The target is PTS lactose/cellobiose transporter subunit IIA from Fusobacteriota.

Target sequence: MAKYTKDELIEGFMPIIAMAGTAKSIALEALRTKDKSGLKEAKELLLQAHGVHHQYVTAECEDDDNVVVELNLIIAHAEDQYMSAETIISLVEILLDVL

Starting minibinder sequence: MNKYQRRYAEFEAVMVPELLENPDDPSDEVISAPGRARMEIDIELLLEALRDVASGDGEEENQ

The two are predicted to dock like this:
Amino acid sequence: MAKYTKDELIEGFMPIIAMAGTAKSIALEALRTKDKSGLKEAKELLLQAHGVHHQYVTAECEDDDNVVVELNLIIAHAEDQYMSAETIISLVEILLDVL
Amino acid sequence: MNKYQRRYAEFEAVMVPELLENPDDPSDEVISAPGRARMEIDIELLLEALRDVASGDGEEENQ
């Protein structure tokens, strides 16, 4: 029953894009200033974004093994931005350990 | 707001409206251009941050 319309999915995935961009910007500032303290906030934002993603994906698949989740360009962009933010945070964390 | 956040916000202000206008359009310009631009901005900003670390917060001087 808890199925989202396409417009609702697009609206739900938009905050993921913003959270990922903010997380990347925090991580890059931490690298620039050689100050690891911001990385916790960046990681928490991505954890929050992951929770939003999981909420929508689980609701679409929960009651039907044969449900095809239709991808659209906003959802794909949100996934890509989430993954790039996770990668950048990981790189910055390692770089700050060796610099 | 730090400078990287401003750069990402500017990028998304261009990309998100285009994706919303054509959310199911698989054209090369809608699909591959965001991917290419995303790689460029991430790499550019990471290199900027690394350069600042290596030079102690910038090496360019205004004349």

All structures here, and the effect of every sequence change, come from computational prediction rather than measurement.

## Mutant 1: D24R and L45K

With D24R and L45K, computed binding goes down sharply. In the starting design, our first incumbent, the binder's loop residue D24 forms a salt bridge with target K6, and L45 in binder helix 2 rests against target L28. The mutant has no reliable predicted pose, so we reason from the old contacts. Arginine would face a like charge, and lysine would bring charge to a hydrophobic contact. Either could be responsible.

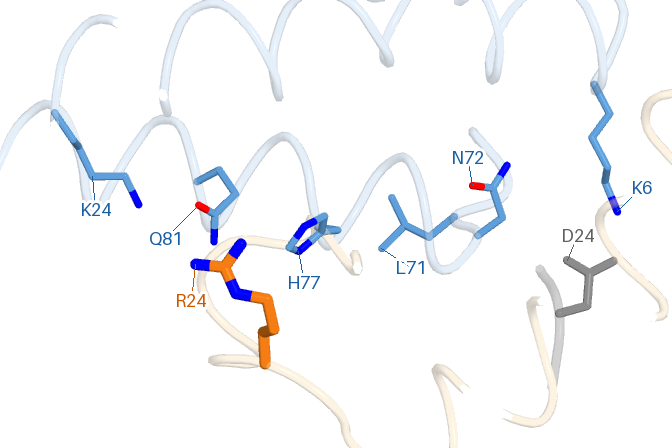
D24R laid onto the earlier design's pose near target K6, with the old side chain gray, the new one orange and target residues blue. Here and below, any dashes link polar atoms that lie close in one sampled model; the text follows the consensus of the predictions, so the two can differ.

## Mutant 2: Y8W

Y8W scores below the incumbent. Tyrosine at this position in binder helix 1 lies against target K24 and L28, whereas tryptophan keeps only K24. Nearby, binder N2 and Y4 lose touch with target E29 and R32, although new contacts appear around the binder's loop. The larger ring probably fits less well and unsettles the start of the helix.

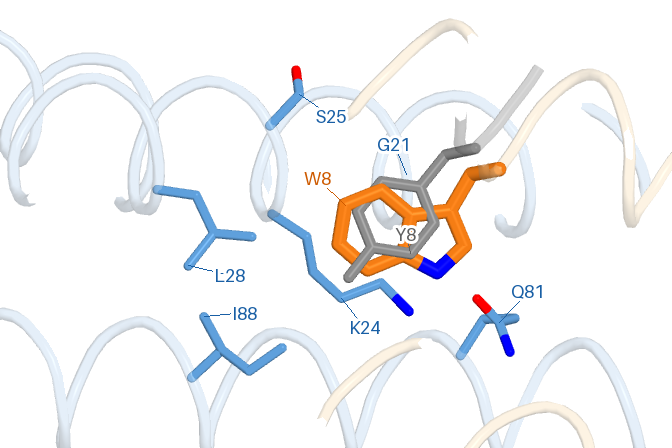
Y8W among target G21, K24, S25, L28, Q81 and I88.

## Mutant 3: V16I and P34M

Computed binding goes up with V16I and P34M. In binder helix 1, V16 touches target M14, and isoleucine, one carbon larger, reaches I17 as well. In helix 2, P34 has no steady partner, while methionine grazes target L73. Binder P26 also settles against L73. Fuller hydrophobic contact may help, as may removing a proline from a helix, but we cannot divide the credit. Both substitutions are carried forward.

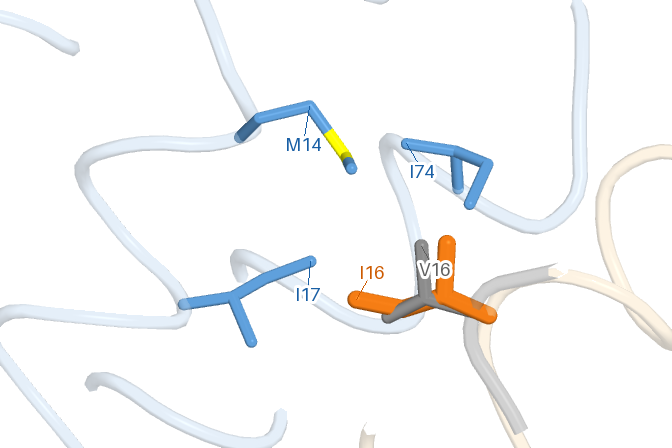
V16I beside target M14, I17 and I74.

## Mutant 4: K3R and L20I

The pair K3R and L20I scores level with the incumbent. Both are conservative substitutions in binder helix 1. Arginine, like the original lysine, leaves a positive charge near target R32. Isoleucine at position 20 exchanges leucine's contact with target I74 for one with I10, plausibly an even trade between hydrophobic partners. Neither is kept.

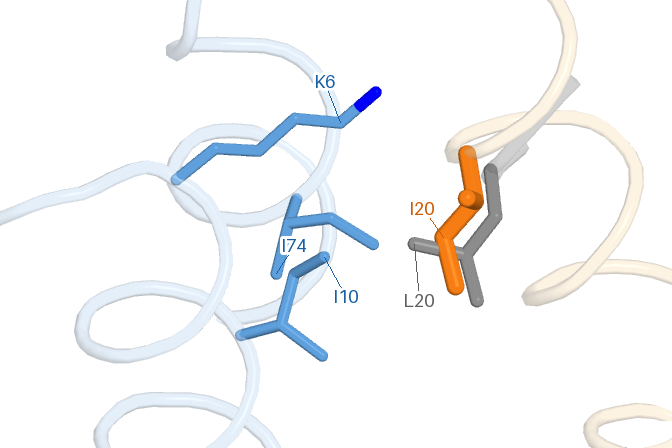
L20I with target K6, I10 and I74.

## Mutant 5: K3D and E12S

K3D with E12S falls far below the incumbent. No dependable pose emerges. On charge alone, aspartate at binder position 3 should suit nearby target R32 better than lysine does. Suspicion therefore falls on E12 in helix 1, which lies against target I17 and H77 and hydrogen-bonds to H77. Serine is probably too short to do the same, though the pairing leaves this unproven.

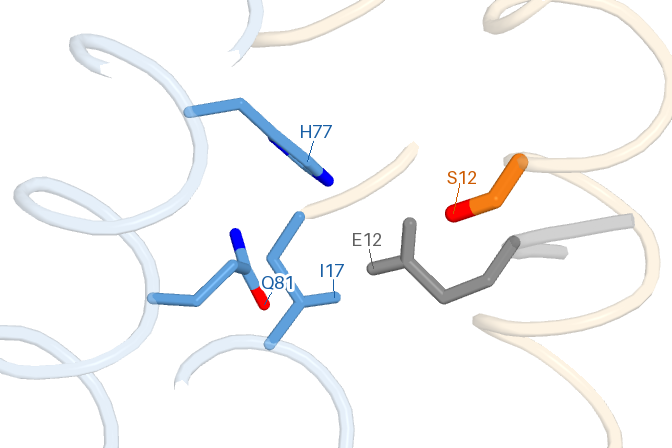
E12S laid onto the earlier design's pose, with target I17, H77 and Q81.

## Mutant 6: G35R

G35R raises computed binding. Glycine in binder helix 2 offers no lasting contact, whereas arginine lies against target D80 and forms a salt bridge with it, as binder R38 gives up its own bridge to D80. Elsewhere, binder E12 gains a hydrogen bond to target Q81, and binder P23 and D24 nestle against target I10 and K6. The gain may reflect a better placed charge, a steadier helix without glycine, or both. This mutant becomes the incumbent.

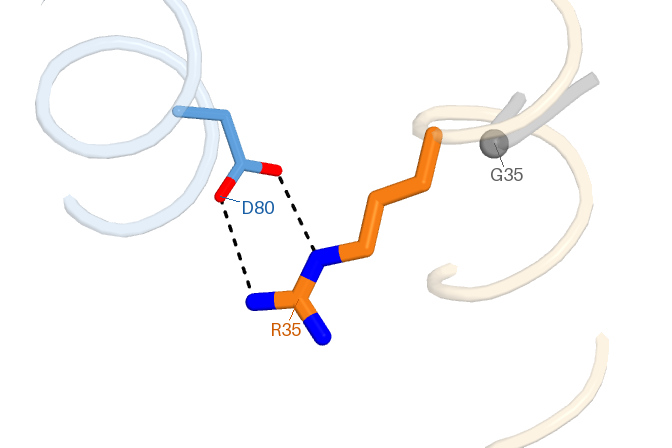
G35R next to target D80.

## Mutant 7: M15L and D52P

Computed binding goes down when M15L is combined with D52P. In binder helix 1, leucine preserves methionine's contact with target H77. In helix 2, proline loses aspartate's contact with target R32, and further away binder E12 loses its hydrogen bond to target Q81. Proline is the likelier cause, since it removes a complementary charge and lacks the backbone NH that a helix uses for hydrogen bonding.

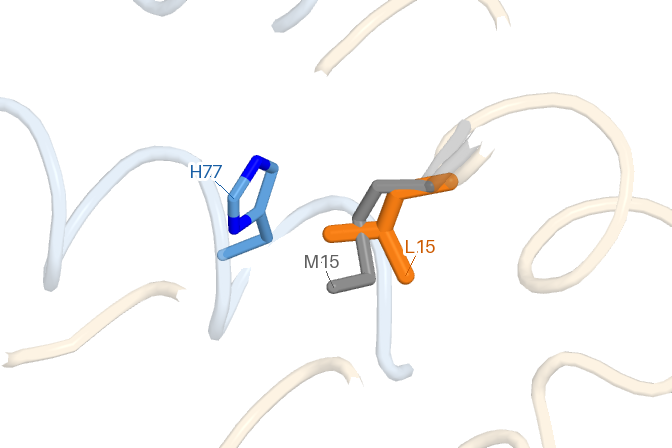
M15L beside target H77.

## Mutant 8: Q5H and E12Q

Q5H and E12Q, both in binder helix 1, leave computed binding about unchanged. Position 5 moves from touching target S25 to hydrogen-bonding with T22. Glutamine at position 12 keeps the contact with target I17 and the hydrogen bonds to H77 and Q81, though binder M15 slips off H77. Glutamine matches glutamate in length, which suggests that reach and hydrogen bonding matter more here than charge. The incumbent stays.

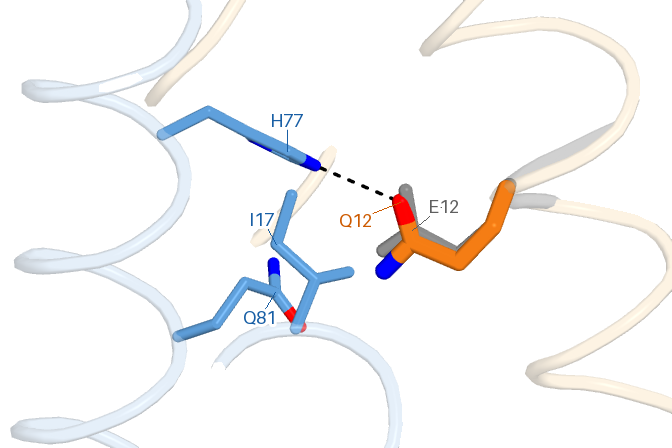
E12Q with target I17, H77 and Q81.

## Mutant 9: E12D and A49M

A large drop in computed binding follows E12D and A49M. The complex cannot be placed with confidence. Aspartate keeps the charge of binder E12 but is one carbon shorter, so it may not reach target H77 and Q81. That would fit the serine and glutamine mutants. However, A49 in binder helix 2 sits against target L31, where methionine could be too bulky.

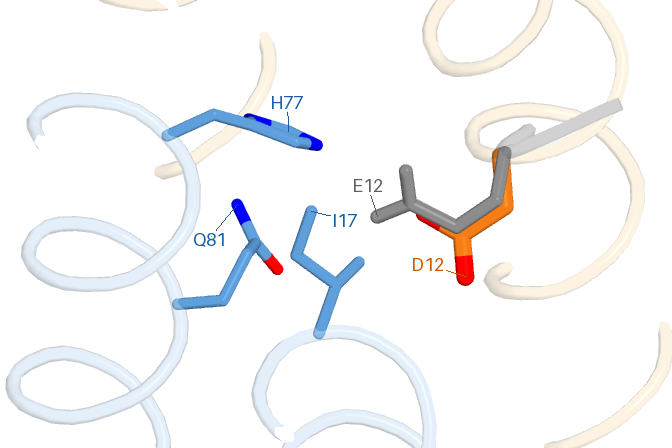
E12D with target I17, H77 and Q81.

## Mutant 10: M34Q and A49E

Together, M34Q and A49E score far below the incumbent. By now, binder M34 lies across target A76 and H77, and glutamine replaces this packing with hydrogen bonds to H77 and D80. Glutamate at position 49 touches target R32 as well as L31, while binder N2 and Y4 lose contacts in helix 1's neighborhood. The new hydrogen bonds may not repay the cost of putting polar groups on hydrophobic surface. Both larger residues tried at position 49 accompany steep losses, though neither is tested alone.

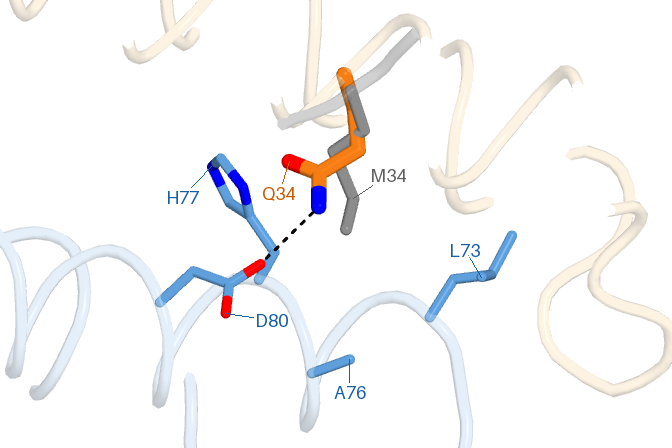
M34Q among target L73, A76, H77 and D80.

## Mutant 11: Q5R and R38Q

The mutant carrying Q5R and R38Q ties with the incumbent, more or less. Arginine at binder position 5 touches target S25 just as glutamine does. In helix 2, R38 lies against target Q81 and S84, whereas glutamine hydrogen-bonds to Q81 and the backbone of D80. Binder E12 loses its own bond to Q81. Polar contacts seem to be redistributed without net benefit, and neither substitution is retained.

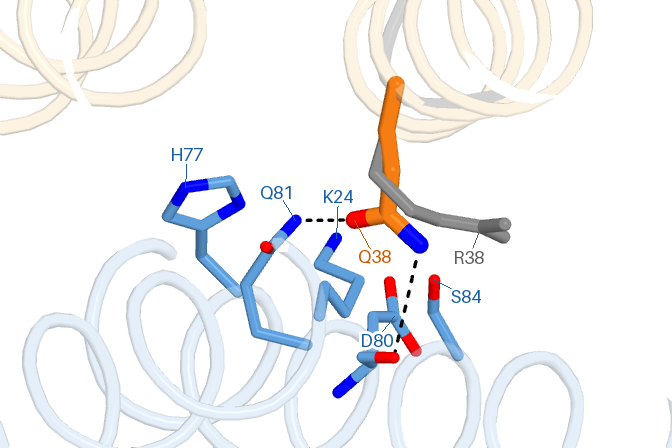
R38Q with target K24, H77, D80, Q81 and S84.

## Mutant 12: P26N and E59A

P26N with E59A scores above the incumbent. Both lie in binder loops. Asparagine gives up proline's contact with target L73, and position 59 has no steady partner as either glutamate or alanine. The contacts do not explain this improvement. Both substitutions pass into the new incumbent.

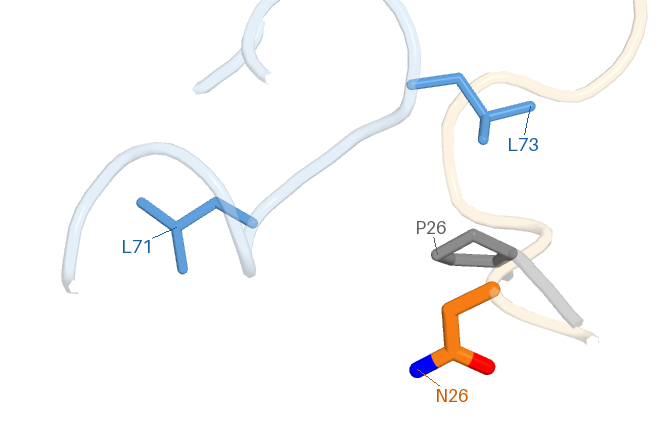
P26N near target L71 and L73.

## Mutant 13: M34Q and V53D

M34Q, now paired with V53D, lowers computed binding. This time glutamine only skims target L73, A76, H77 and D80. Toward the end of binder helix 2, V53 contacts target L31, R32 and K34, but aspartate loses L31 and only brushes the two basic residues. Opposite charge nearby appears to be a poor replacement for hydrophobic packing, although either substitution could account for the decline.

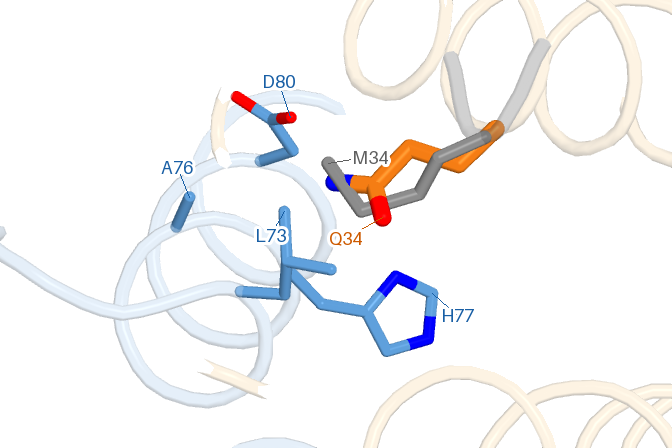
M34Q with target L73, A76, H77 and D80.

## Mutant 14: N2R

On its own, N2R scores below the incumbent. Asparagine, just ahead of binder helix 1, touches target S25 and E29 and hydrogen-bonds to the backbone of S25. Arginine makes no stable contact, even with acidic E29 available, and binder Q5 also leaves S25. A short polar side chain seems to hold this end in a way that a long, flexible one does not.

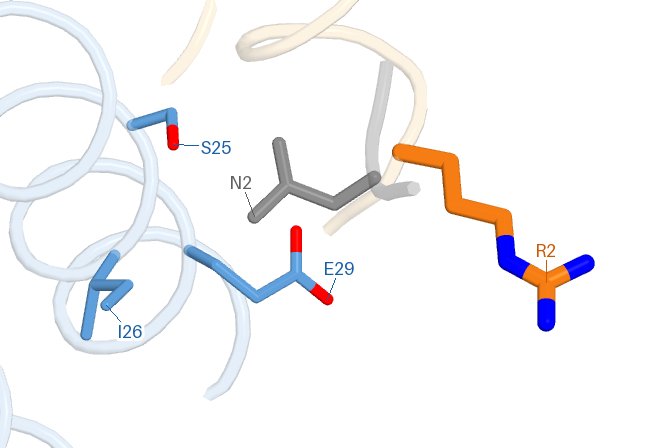
N2R near target S25, I26 and E29.

## Mutant 15: V30L and R35Q

Computed binding falls with V30L and R35Q, both in binder helix 2. Valine sits against target L73, which leucine hardly touches despite being larger. Glutamine cannot maintain arginine's salt bridge and makes only glancing contact with target D80. Binder R38 also loses target Q81. The result agrees with a useful role for positive charge at position 35, but a poorer fit at position 30 may contribute.

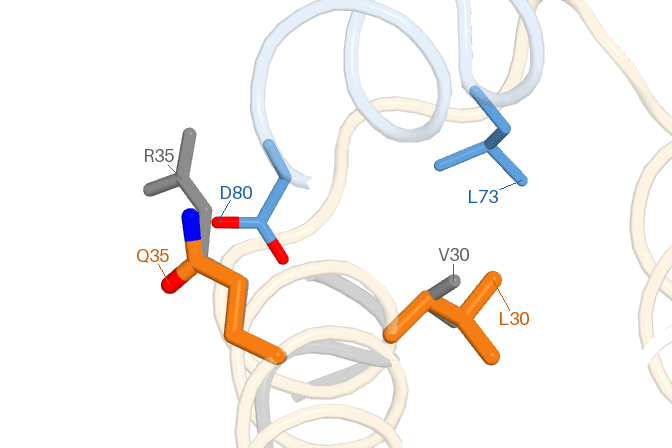
R35Q and V30L with target D80 and L73.

## Mutant 16: N2L and P23F

N2L and P23F send computed binding far down. Leucine, like arginine before it, loses the contacts of binder N2, and binder M1 moves onto that part of the target. In the binder's loop, P23 touches target I10 and shares a backbone hydrogen bond with L73. Phenylalanine loses both and leans on target K6, whose salt bridge with binder D24 disappears. Proline probably shapes the loop for these interactions, though the mutant disturbs two sites at once.

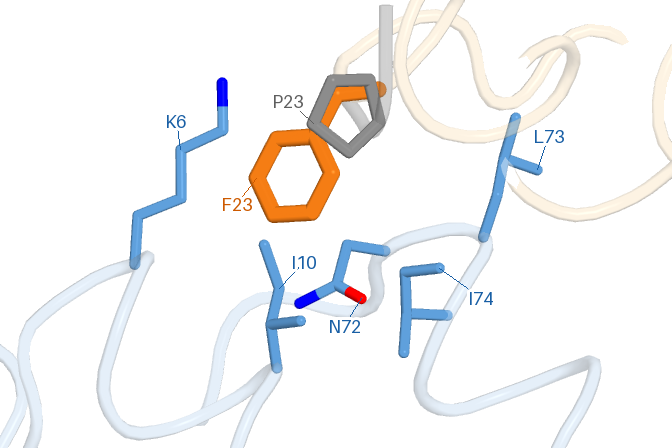
P23F among target K6, I10, N72, L73 and I74.

## Mutant 17: V30T

V30T makes no appreciable difference to computed binding. Threonine has nearly the same branched shape as valine and preserves the contact from binder helix 2 to target L73. Set beside the leucine mutant, this suggests that compact shape matters more here than a fully hydrophobic side chain. The incumbent keeps valine.

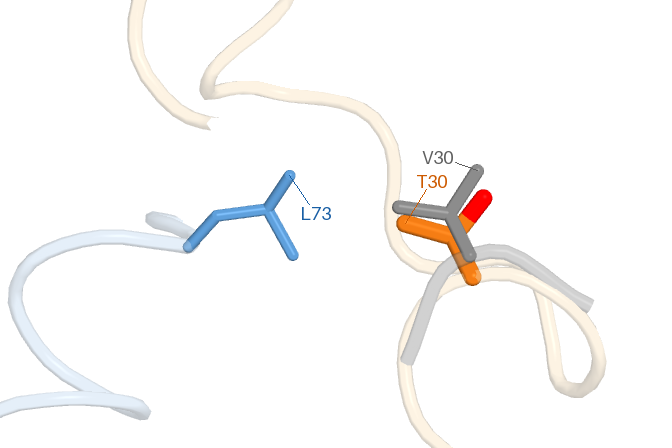
V30T beside target L73.

## Mutant 18: M34I and D42W

With M34I and D42W, the design scores far below the incumbent. Isoleucine at binder position 34 touches target L73 instead of A76 and H77. Further along helix 2, D42 forms a salt bridge with target K24, hydrogen-bonds to S84 and touches I88. Tryptophan contacts K24, L28 and I88 and hydrogen-bonds to Q81, but sacrifices the salt bridge and the bond to S84. Binder Y8 also loses target L28. The ring may crowd a site suited to a small acid, although M34I could share the blame.

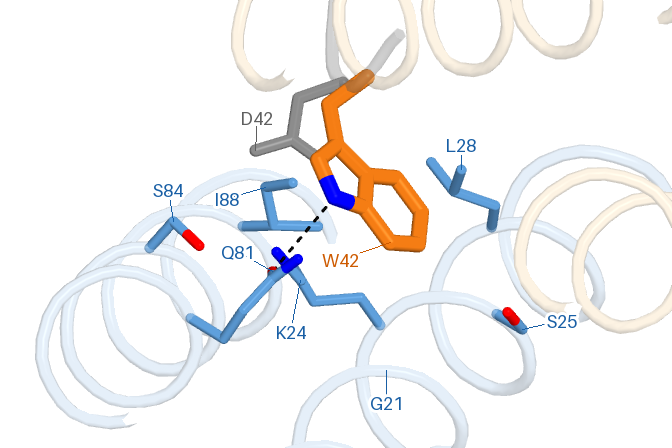
D42W among target G21, K24, S25, L28, Q81, S84 and I88.

## What the predictions favor

The best design is mutant 12, which carries V16I, P26N, P34M, G35R and E59A. It scores far above the starting design, and its interface is predicted with confidence.

Final sequence: MNKYQRRYAEFEAVMIPELLENPDDNSDEVISAMRRARMEIDIELLLEALRDVASGDGAEENQ

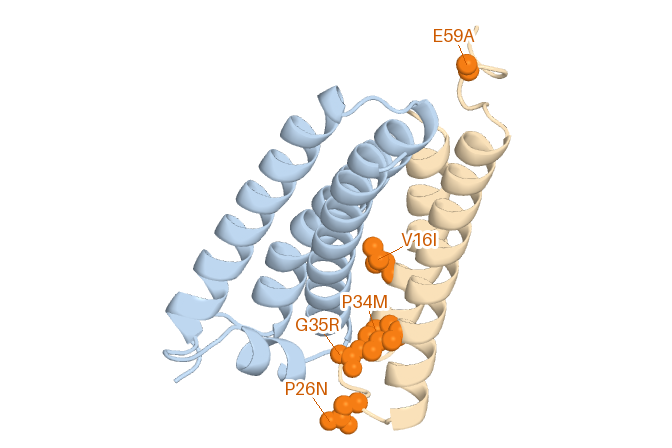
The final complex, with the target pale blue, the binder pale orange and the side chains that differ from the start shown as orange spheres.

The predictions favor hydrophobic side chains of fitting size on two target patches. Binder I16, L19, L20 and P23 cover the patch formed by target I10, M14, I17, L73 and I74. Binder Y4, Y8, L45, L46, A49, L50 and V53 cover target L28 and L31. Position 30 accepts compact valine or threonine, and methionine is the best supported choice at 34, against target A76 and H77.

Around these patches, the favored design matches charges: binder D24 with target K6, binder R35 with target D80, and binder D42 with target K24. Position 12 appears to need the reach of glutamate or glutamine to meet target H77 and Q81, and position 2 favors asparagine beside target S25. Positions 5 and 38 seem more tolerant of polar alternatives.

The predictions discourage extra bulk at binder positions 8, 23, 42 and 49, shorter side chains at 12, charge in place of hydrophobic contacts, and proline within helix 2. Most of these cautions come from paired substitutions, so the firmest single lessons are to keep N2 and Y8 and to prefer arginine over glycine at position 35.